# Mutating a minibinder against serine acetyltransferase

The target is serine acetyltransferase from the Terrabacteria group: MISYQDYKEELLEAAMKKDPSLKSKEEAVLYSPGIKALLSHYRAHELWIEGDYYEADEIAFKSRMETGIEIHPGAKIGRRTFIDHGMGIVIGETAEIGEDCLLYHGVTLGALANKKGKRHPSVGNNVMLGAGSVLLGDIKVGDNVKIGANAVVLENVESNSTAVGAPARVIKR

The starting minibinder is: SEEKEEIFMESLYIITTAKSPQEAILQLMAFFERLQRRFDDDDDDLDEFFEEMMRKMVRAVIPYFSGEIDPEELEELFRRLFS

In silico complex, binder last:
Amino acid sequence: MISYQDYKEELLEAAMKKDPSLKSKEEAVLYSPGIKALLSHYRAHELWIEGDYYEADEIAFKSRMETGIEIHPGAKIGRRTFIDHGMGIVIGETAEIGEDCLLYHGVTLGALANKKGKRHPSVGNNVMLGAGSVLLGDIKVGDNVKIGANAVVLENVESNSTAVGAPARVIKR
Amino acid sequence: SEEKEEIFMESLYIITTAKSPQEAILQLMAFFERLQRRFDDDDDDLDEFFEEMMRKMVRAVIPYFSGEIDPEELEELFRRLFS
């Protein structure tokens, strides 16, 4: 597992590339809700996999209060993911997000019901999740996928495609 | 039973008063989460029942908001889910 410092540095470099309004990495750490939420999640997830559930939950709770971004400590989130704005994001316990992903505000990675085991979506690498999109259940979204704003994704989405609408449908490869 | 009727009526209310399919889906998720907490978490058969019911309801939300089905047709679909 990548160290906290290396994870943080990559996250900040990705943010500086994707948000031209950021003037410095120090500004991103202080004022970017997405950076704050992802850095807090790294620590919460570390505690979670070690079995320190109470401490993990406390970090996630504080992070949600500070940022408006809810990430369950059990979620797996890859390197260099960028959250743009982020208010209203909800990412469930068994969700998986690959590397180099972009999430806009109001995105939900949710389960259809509480149950044991994998029940939240898995998205691959270089995926863009449009503002307000809702992905539900144990579905797989492949690499290099773009999910349109407000899309409702209920089925797997093949790699290298764009899906829009409710229900989401692939409009090009 | 009374529980099935409660689920039926609340779900129908949520869908028919929501302003968008996304709002309806999120409200249904919140309702089912509260409902499921009223039952024993160790009952895997009950968990599967709630998951399948939610899947069917979410799939009904879409044609309702697109106008493919009207409120009466939505109500009929829901009655079949609880039969």

Every structure and binding effect described here is a computed estimate, and none has been tested by experiment.

## Trial 1: L26E/D44E/F50I

Judged against the starting sequence, the L26E/D44E/F50I variant's predicted hold on the target is far looser. In the starting binder, Leu26 on helix 2 rests against target Thr108, while Asp44 and Phe50 on helix 3 only graze target Lys116 and Ala113, respectively. The variant cannot be placed reliably on the target. Putting a charge where leucine was packed may be costly, though any of the mutations could contribute. The starting design remains the parent sequence, the best so far and the basis for the next trial.

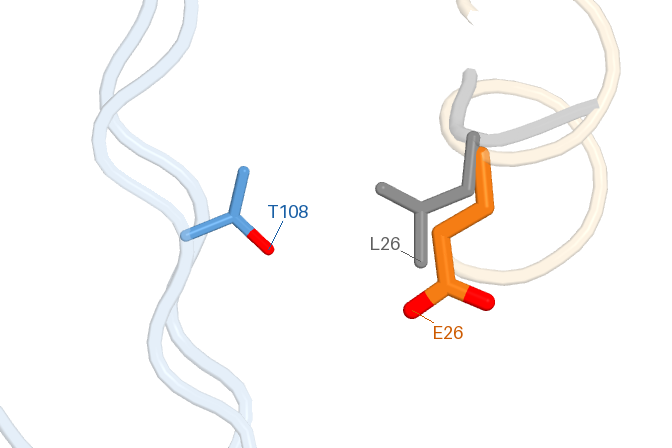
L26E laid onto the parent's pose beside target Thr108, with the old side chain in gray, the new one in orange and the target in blue. Each close-up shows one of several predicted models, with close polar atoms joined by dashes; a bond that most other predictions lack is treated as absent in the text.

## Trial 2: V58F

With V58F, the binder is expected to bind much less avidly. Binder Val58, on helix 3, nestles against target Leu136 and Leu154, and with phenylalanine there, no convincing bound arrangement emerges. Both side chains are hydrophobic, so the likely problem is size: an aromatic ring may not fit where a compact valine does. Val58 stays.

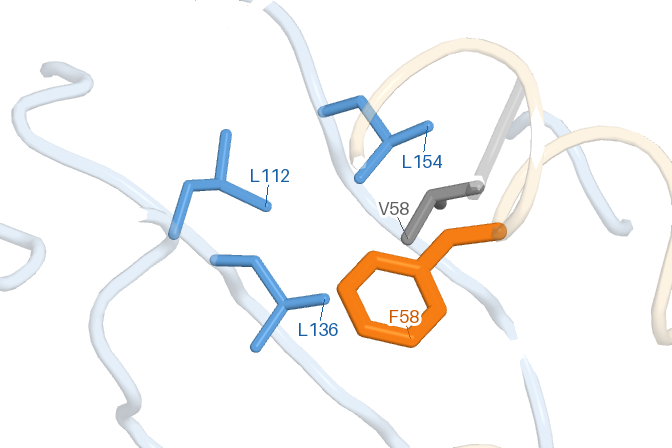
V58F with target Leu112, Leu136 and Leu154.

## Trial 3: Q36I/M54T/R55F

For Q36I/M54T/R55F, the computed verdict is a severely impaired binder. The parent's Gln36, on helix 2, lies against target Asn114 and hydrogen-bonds to its backbone, while binder Met54 and Arg55 on helix 3 both meet target Leu112. The variant's position is uncertain. Isoleucine cannot make a side-chain hydrogen bond and threonine lacks methionine's reach, so there is more than one plausible cause. The parent sequence is kept.

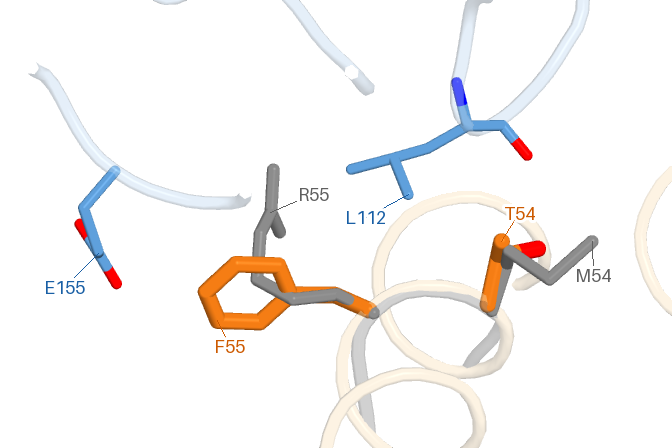
R55F and M54T laid onto the parent's pose, with target Leu112 and Glu155.

## Trial 4: D47F

Bearing D47F, the binder is predicted to bind with about the same strength. On helix 3, Asp47 touches target Lys115. Phenylalanine keeps that contact and extends to target Asn114, and binder Met29 picks up target Thr108. The added packing may simply offset the loss of a negative charge near a lysine. The mutation is not carried forward.

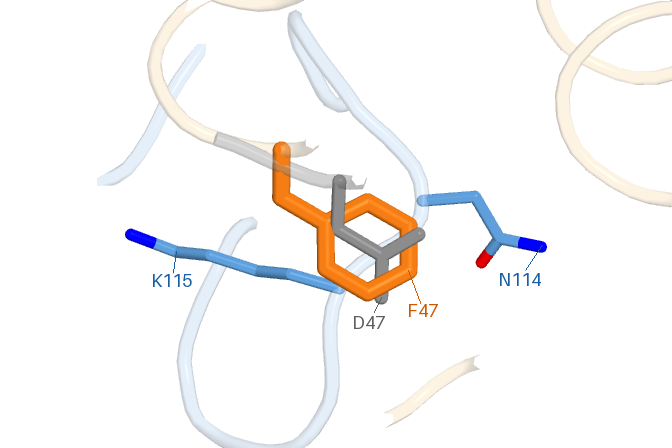
D47F with target Asn114 and Lys115.

## Trial 5: E48Q/F50L/M54F

Compared with the parent sequence, E48Q/F50L/M54F has a much looser modeled grip. Of these helix 3 residues, Glu48 has no lasting contact with the target, Phe50 brushes target Ala113, and Met54 leans on target Leu112. No dependable complex is found for the variant. A rigid ring may fit poorly in place of flexible methionine, but that change is not tested alone. All three mutations are dropped.

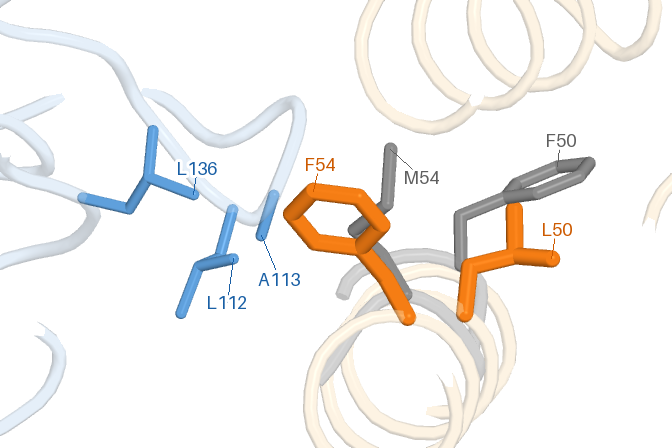
M54F and F50L with target Leu112, Ala113 and Leu136.

## Trial 6: Q36K/E51L/V58F

With Q36K/E51L/V58F, predicted binding is far less avid. The parent's Glu51, on helix 3, lies along target Leu112, Ala113 and Lys115 and forms a salt bridge with the lysine, which leucine cannot do. The variant has no trustworthy placement. Since V58F is already very damaging alone, this trial says little about binder positions 36 and 51. The parent sequence stands.

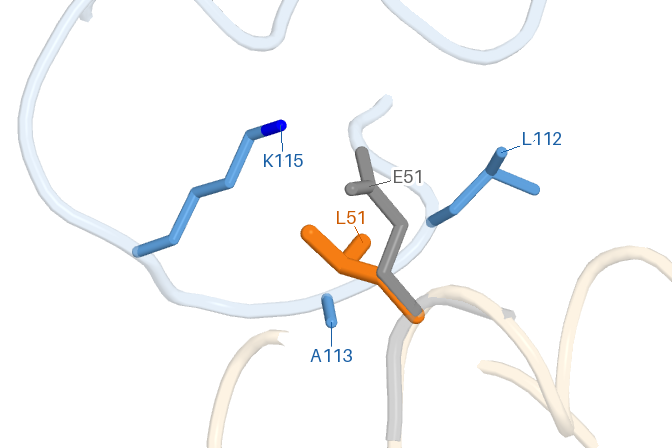
E51L laid onto the parent's pose, with target Leu112, Ala113 and Lys115.

## Trial 7: I62M

The predicted verdict on I62M is an improved binder. Ile62, on helix 3, contacts target Ala166 and Pro167. Methionine retains both and also reaches target Val152 and Leu154. Its longer, unbranched side chain probably spreads across this hydrophobic patch in a way that isoleucine, branched close to the backbone, cannot. As the only mutation, I62M earns the credit, and it joins the parent sequence.

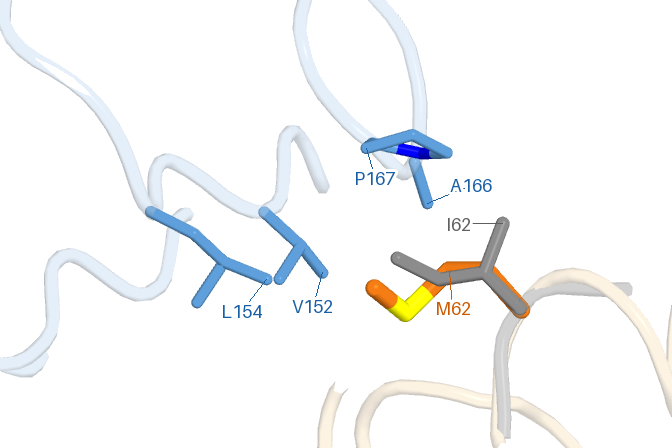
I62M with target Val152, Leu154, Ala166 and Pro167.

## Trial 8: Q36H/M54A/M62I

Carrying Q36H/M54A/M62I, the binder is computed to bind much less strongly. Its bound position is unresolved, so only the parent's contacts offer clues. Alanine removes most of the side chain that meets target Leu112, histidine may not reproduce the hydrogen bond to target Asn114, and M62I undoes the previous gain. The parent sequence keeps Gln36, Met54 and Met62.

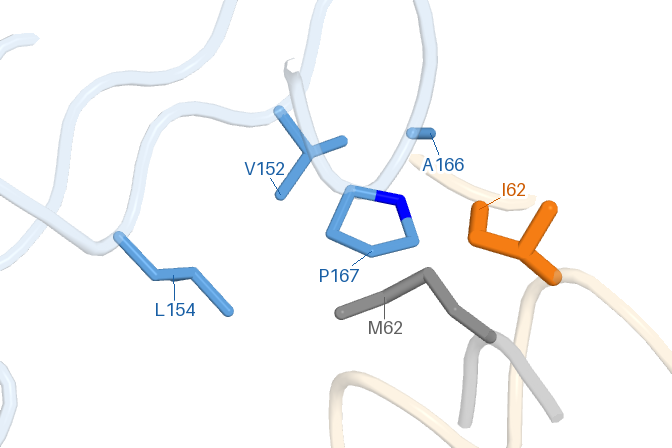
M62I with target Val152, Leu154, Ala166 and Pro167.

## Trial 9: Y13E/S66N/D70N

Set against the parent sequence, Y13E/S66N/D70N has a firmer predicted hold. Binder position 13 on helix 1 and position 70 in a loop make no consistent target contact before or after. On helix 3, Asn66 just reaches target Ala166, whereas Ser66 has no regular partner. So light a touch does not clearly explain the gain, and no single mutation can be credited. All three enter the parent sequence.

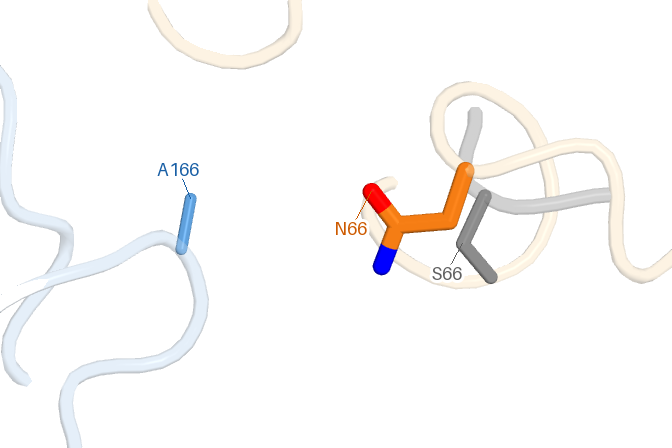
S66N with target Ala166.

## Trial 10: M29L/Q36K/R55P

With M29L/Q36K/R55P, the binder is expected to bind less avidly. Each position keeps its partner: Leu29 on helix 2 meets target Leu136, Lys36 touches and hydrogen-bonds to target Asn114, and Pro55 meets target Leu112.

Elsewhere on helix 3, binder Val58 gains target Leu112 and binder Arg59 gains target Leu154. However, binder Asp44 loses a salt bridge that it makes to target Lys116 in the current parent, and binder Asp47 and Glu51 let go of target Lys115 and Leu112, respectively. Proline interrupts a helix's backbone hydrogen bonding, which could account for this rearrangement. The variant is set aside.

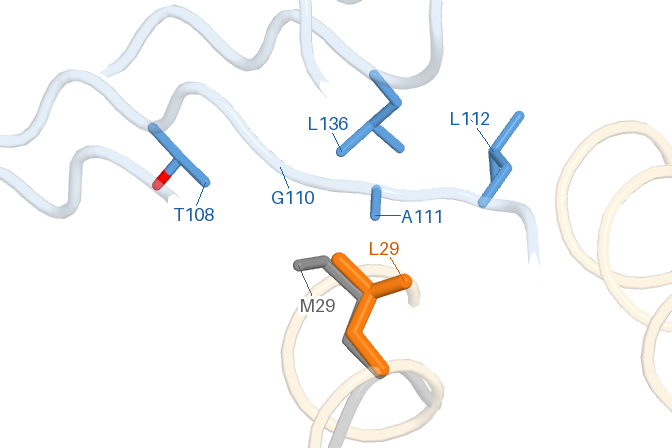
M29L with target Thr108, Gly110, Ala111, Leu112 and Leu136.

## Trial 11: M29A/R55M/M62V

For M29A/R55M/M62V, the modeled verdict is a greatly impaired binder. In the parent, Met29 covers target Leu136, Arg55 lies on target Leu112, and Met62 spans the target patch that includes Val152 and Pro167. The variant finds no well-defined position. Shortening both methionines plausibly removes too much hydrophobic packing, although R55M may also matter. The parent sequence is unchanged.

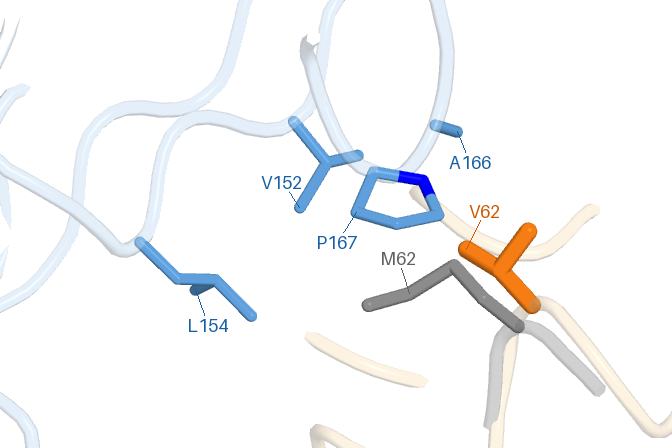
M62V laid onto the parent's pose, with target Val152, Leu154, Ala166 and Pro167.

## Trial 12: P21F/Q36N/M62I

Bearing P21F/Q36N/M62I, the binder is predicted to bind less strongly. On helix 2, Pro21 only skims target Ala166, whereas Phe21 settles against target Val134 and Val152. The shorter Asn36 still touches target Asn114 but loses the backbone hydrogen bond, and Ile62 gives up target Leu154.

The binder also shifts. Its Gln22 leaves target Val134, Val152 and the Asn150 backbone to hydrogen-bond with target Thr108 and the Gly88 backbone, and its Leu26 meets target Val90. These new contacts apparently do not repay the losses, and none of the mutations is kept.

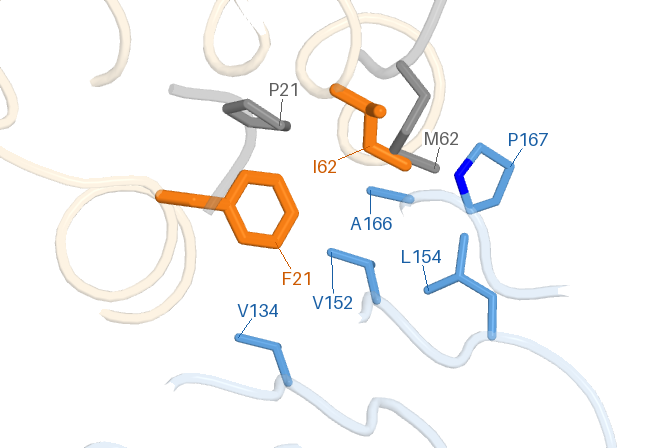
M62I and P21F with target Val134, Val152, Leu154, Ala166 and Pro167.

## Trial 13: Q36D/R59Y/M62I

Relative to the parent sequence, the computed hold of Q36D/R59Y/M62I is far looser. Binder Asp36 stays against target Asn114 without the hydrogen bond. On helix 3, Tyr59 trades arginine's salt bridge with target Glu155 for packing against target Leu154, and Ile62 falls short of target Val152 and Leu154. Binder Gln22, Met29 and Asp44 also lose target Val152, Leu136 and Lys116, respectively. The polar and hydrophobic losses probably add up, and the parent sequence is retained.

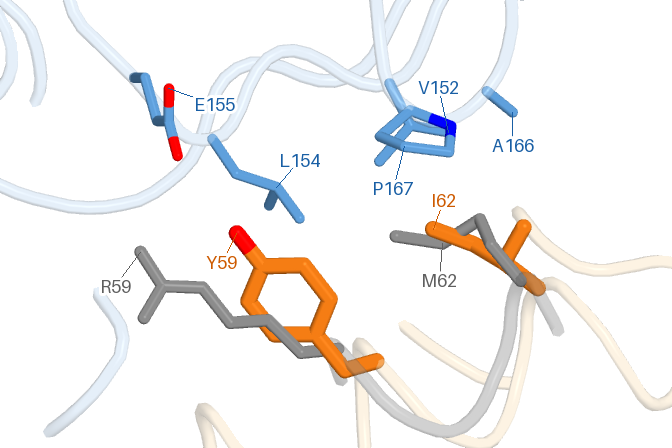
M62I and R59Y with target Val152, Leu154, Glu155, Ala166 and Pro167.

## Trial 14: E48D/R55K/M62I

With E48D/R55K/M62I, modeled binding is much less avid. Binder Asp48 loses glutamate's faint contact with target Lys115, Lys55 keeps arginine's contact with target Leu112, and Ile62 again misses target Val152 and Leu154. Binder Gln22 also parts from target Val134 and Val152, and binder Asp44 from target Lys116. Each swap looks conservative, but trial 7 makes the loss of Met62 a likely contributor. The variant is discarded.

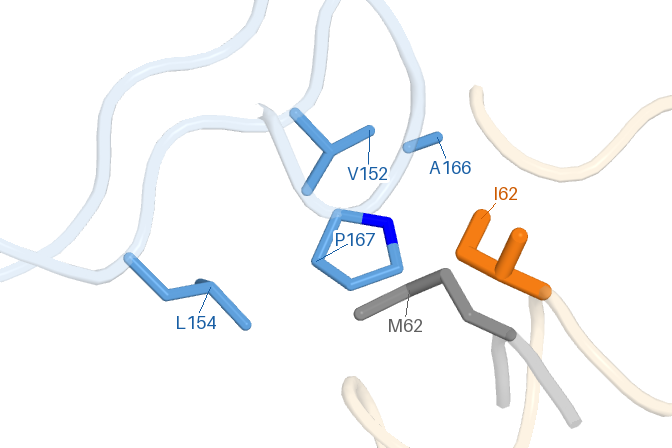
M62I beside target Val152, Leu154, Ala166 and Pro167.

## Trial 15: R38K/R55K/P63A

The computed verdict on R38K/R55K/P63A is an improved binder. Lys55 still rests on target Leu112 and now forms a salt bridge with target Glu155. Binder Arg59 adds packing against target Leu154, while binder Asp44 loses its bridge to target Lys116. Binder positions 38 on helix 2 and 63 on helix 3 have no persistent target contact in either form.

The new bridge may help, but R55K does not produce it in trial 14, so context seems to matter. Replacing Pro63 with helix-friendly alanine could also steady the segment carrying Met62. All three mutations pass into the parent sequence together.

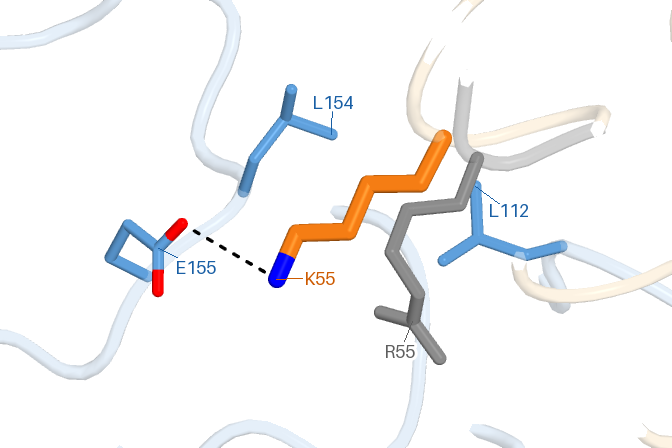
R55K with target Leu112, Leu154 and Glu155.

## Trial 16: E33Q

Carrying E33Q, the binder has essentially unchanged predicted binding strength. Glu33, on helix 2, has no stable target partner, while Gln33 lies against target Asn114 and makes a backbone hydrogen bond with it. The extra contact brings no clear benefit, perhaps because it replaces hydrogen bonds to water. The parent sequence keeps Glu33.

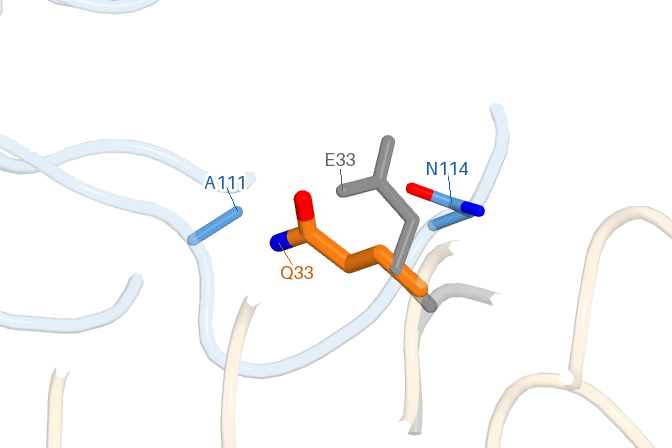
E33Q with target Ala111 and Asn114.

## Trial 17: R37E

Judged against the parent sequence, the R37E variant's predicted hold is neither firmer nor looser. Neither arginine nor glutamate at this helix 2 position consistently reaches the target, which probably explains why reversing the charge matters so little. Arg37 stays.

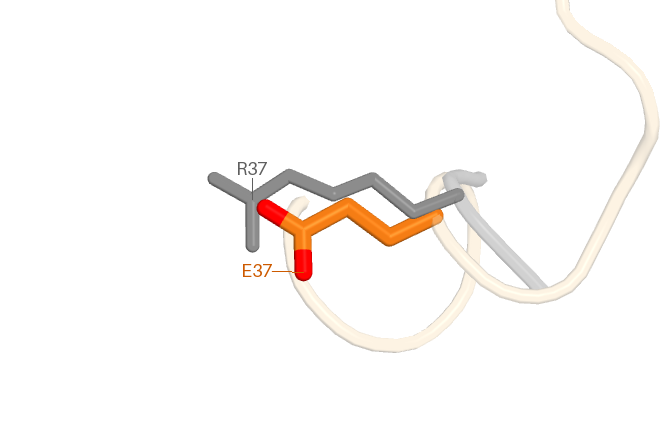
R37E, with no target residue close enough to be drawn.

## The final design

The best design carries Y13E/R38K/R55K/I62M/P63A/S66N/D70N, from trials 7, 9 and 15. It is predicted to bind far better than the starting design, and its interface is modeled with confidence.

Its sequence is: SEEKEEIFMESLEIITTAKSPQEAILQLMAFFERLQRKFDDDDDDLDEFFEEMMKKMVRAVMAYFNGEINPEELEELFRRLFS

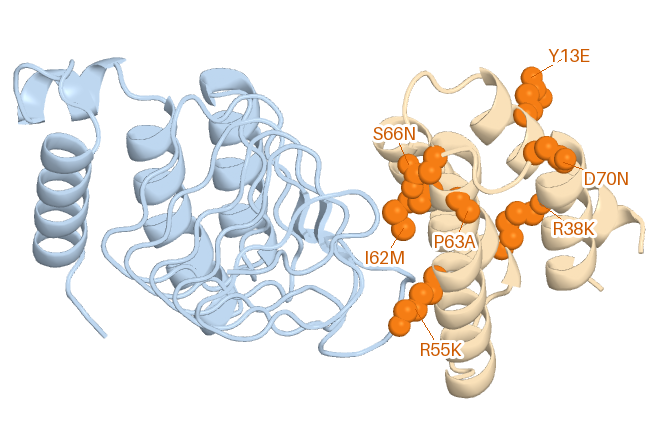
The final complex, with the target in pale blue, the binder in pale orange and the side chains that differ from the start as orange spheres.

## What this target wants from a binder

The predictions favor a closely fitted hydrophobic center. The clearest preferences are at binder position 62, where flexible methionine reaches target Val152, Leu154, Ala166 and Pro167, and position 58, where compact valine suits target Leu136 and Leu154. Binder Ile25, Leu26, Met29 and Met54 add nonpolar packing against target Val152, Thr108, Leu136 and Leu112, respectively, though none is tested alone.

Around that center, the favored design complements the target's charges. Its acidic Asp42 and Glu51 pair with target Lys116 and Lys115, and its basic Lys55 and Arg59 with target Glu155. The amide side chains of binder Gln22, Gln36 and Asn66 hydrogen-bond to the target backbone at Asn150, Asn114 and Ala166, respectively.

The predictions argue against a bulky ring at binder position 58 and shorter, branched residues at 62. More tentatively, since the evidence comes from combined mutations, they disfavor proline at 55, a negative charge at 26, and replacing Gln36 or Met54. Extra contacts with target Asn114 from binder positions 33 or 47 bring no clear predicted gain, so the better prospect is to fill the hydrophobic patch without crowding it while preserving the polar contacts around it.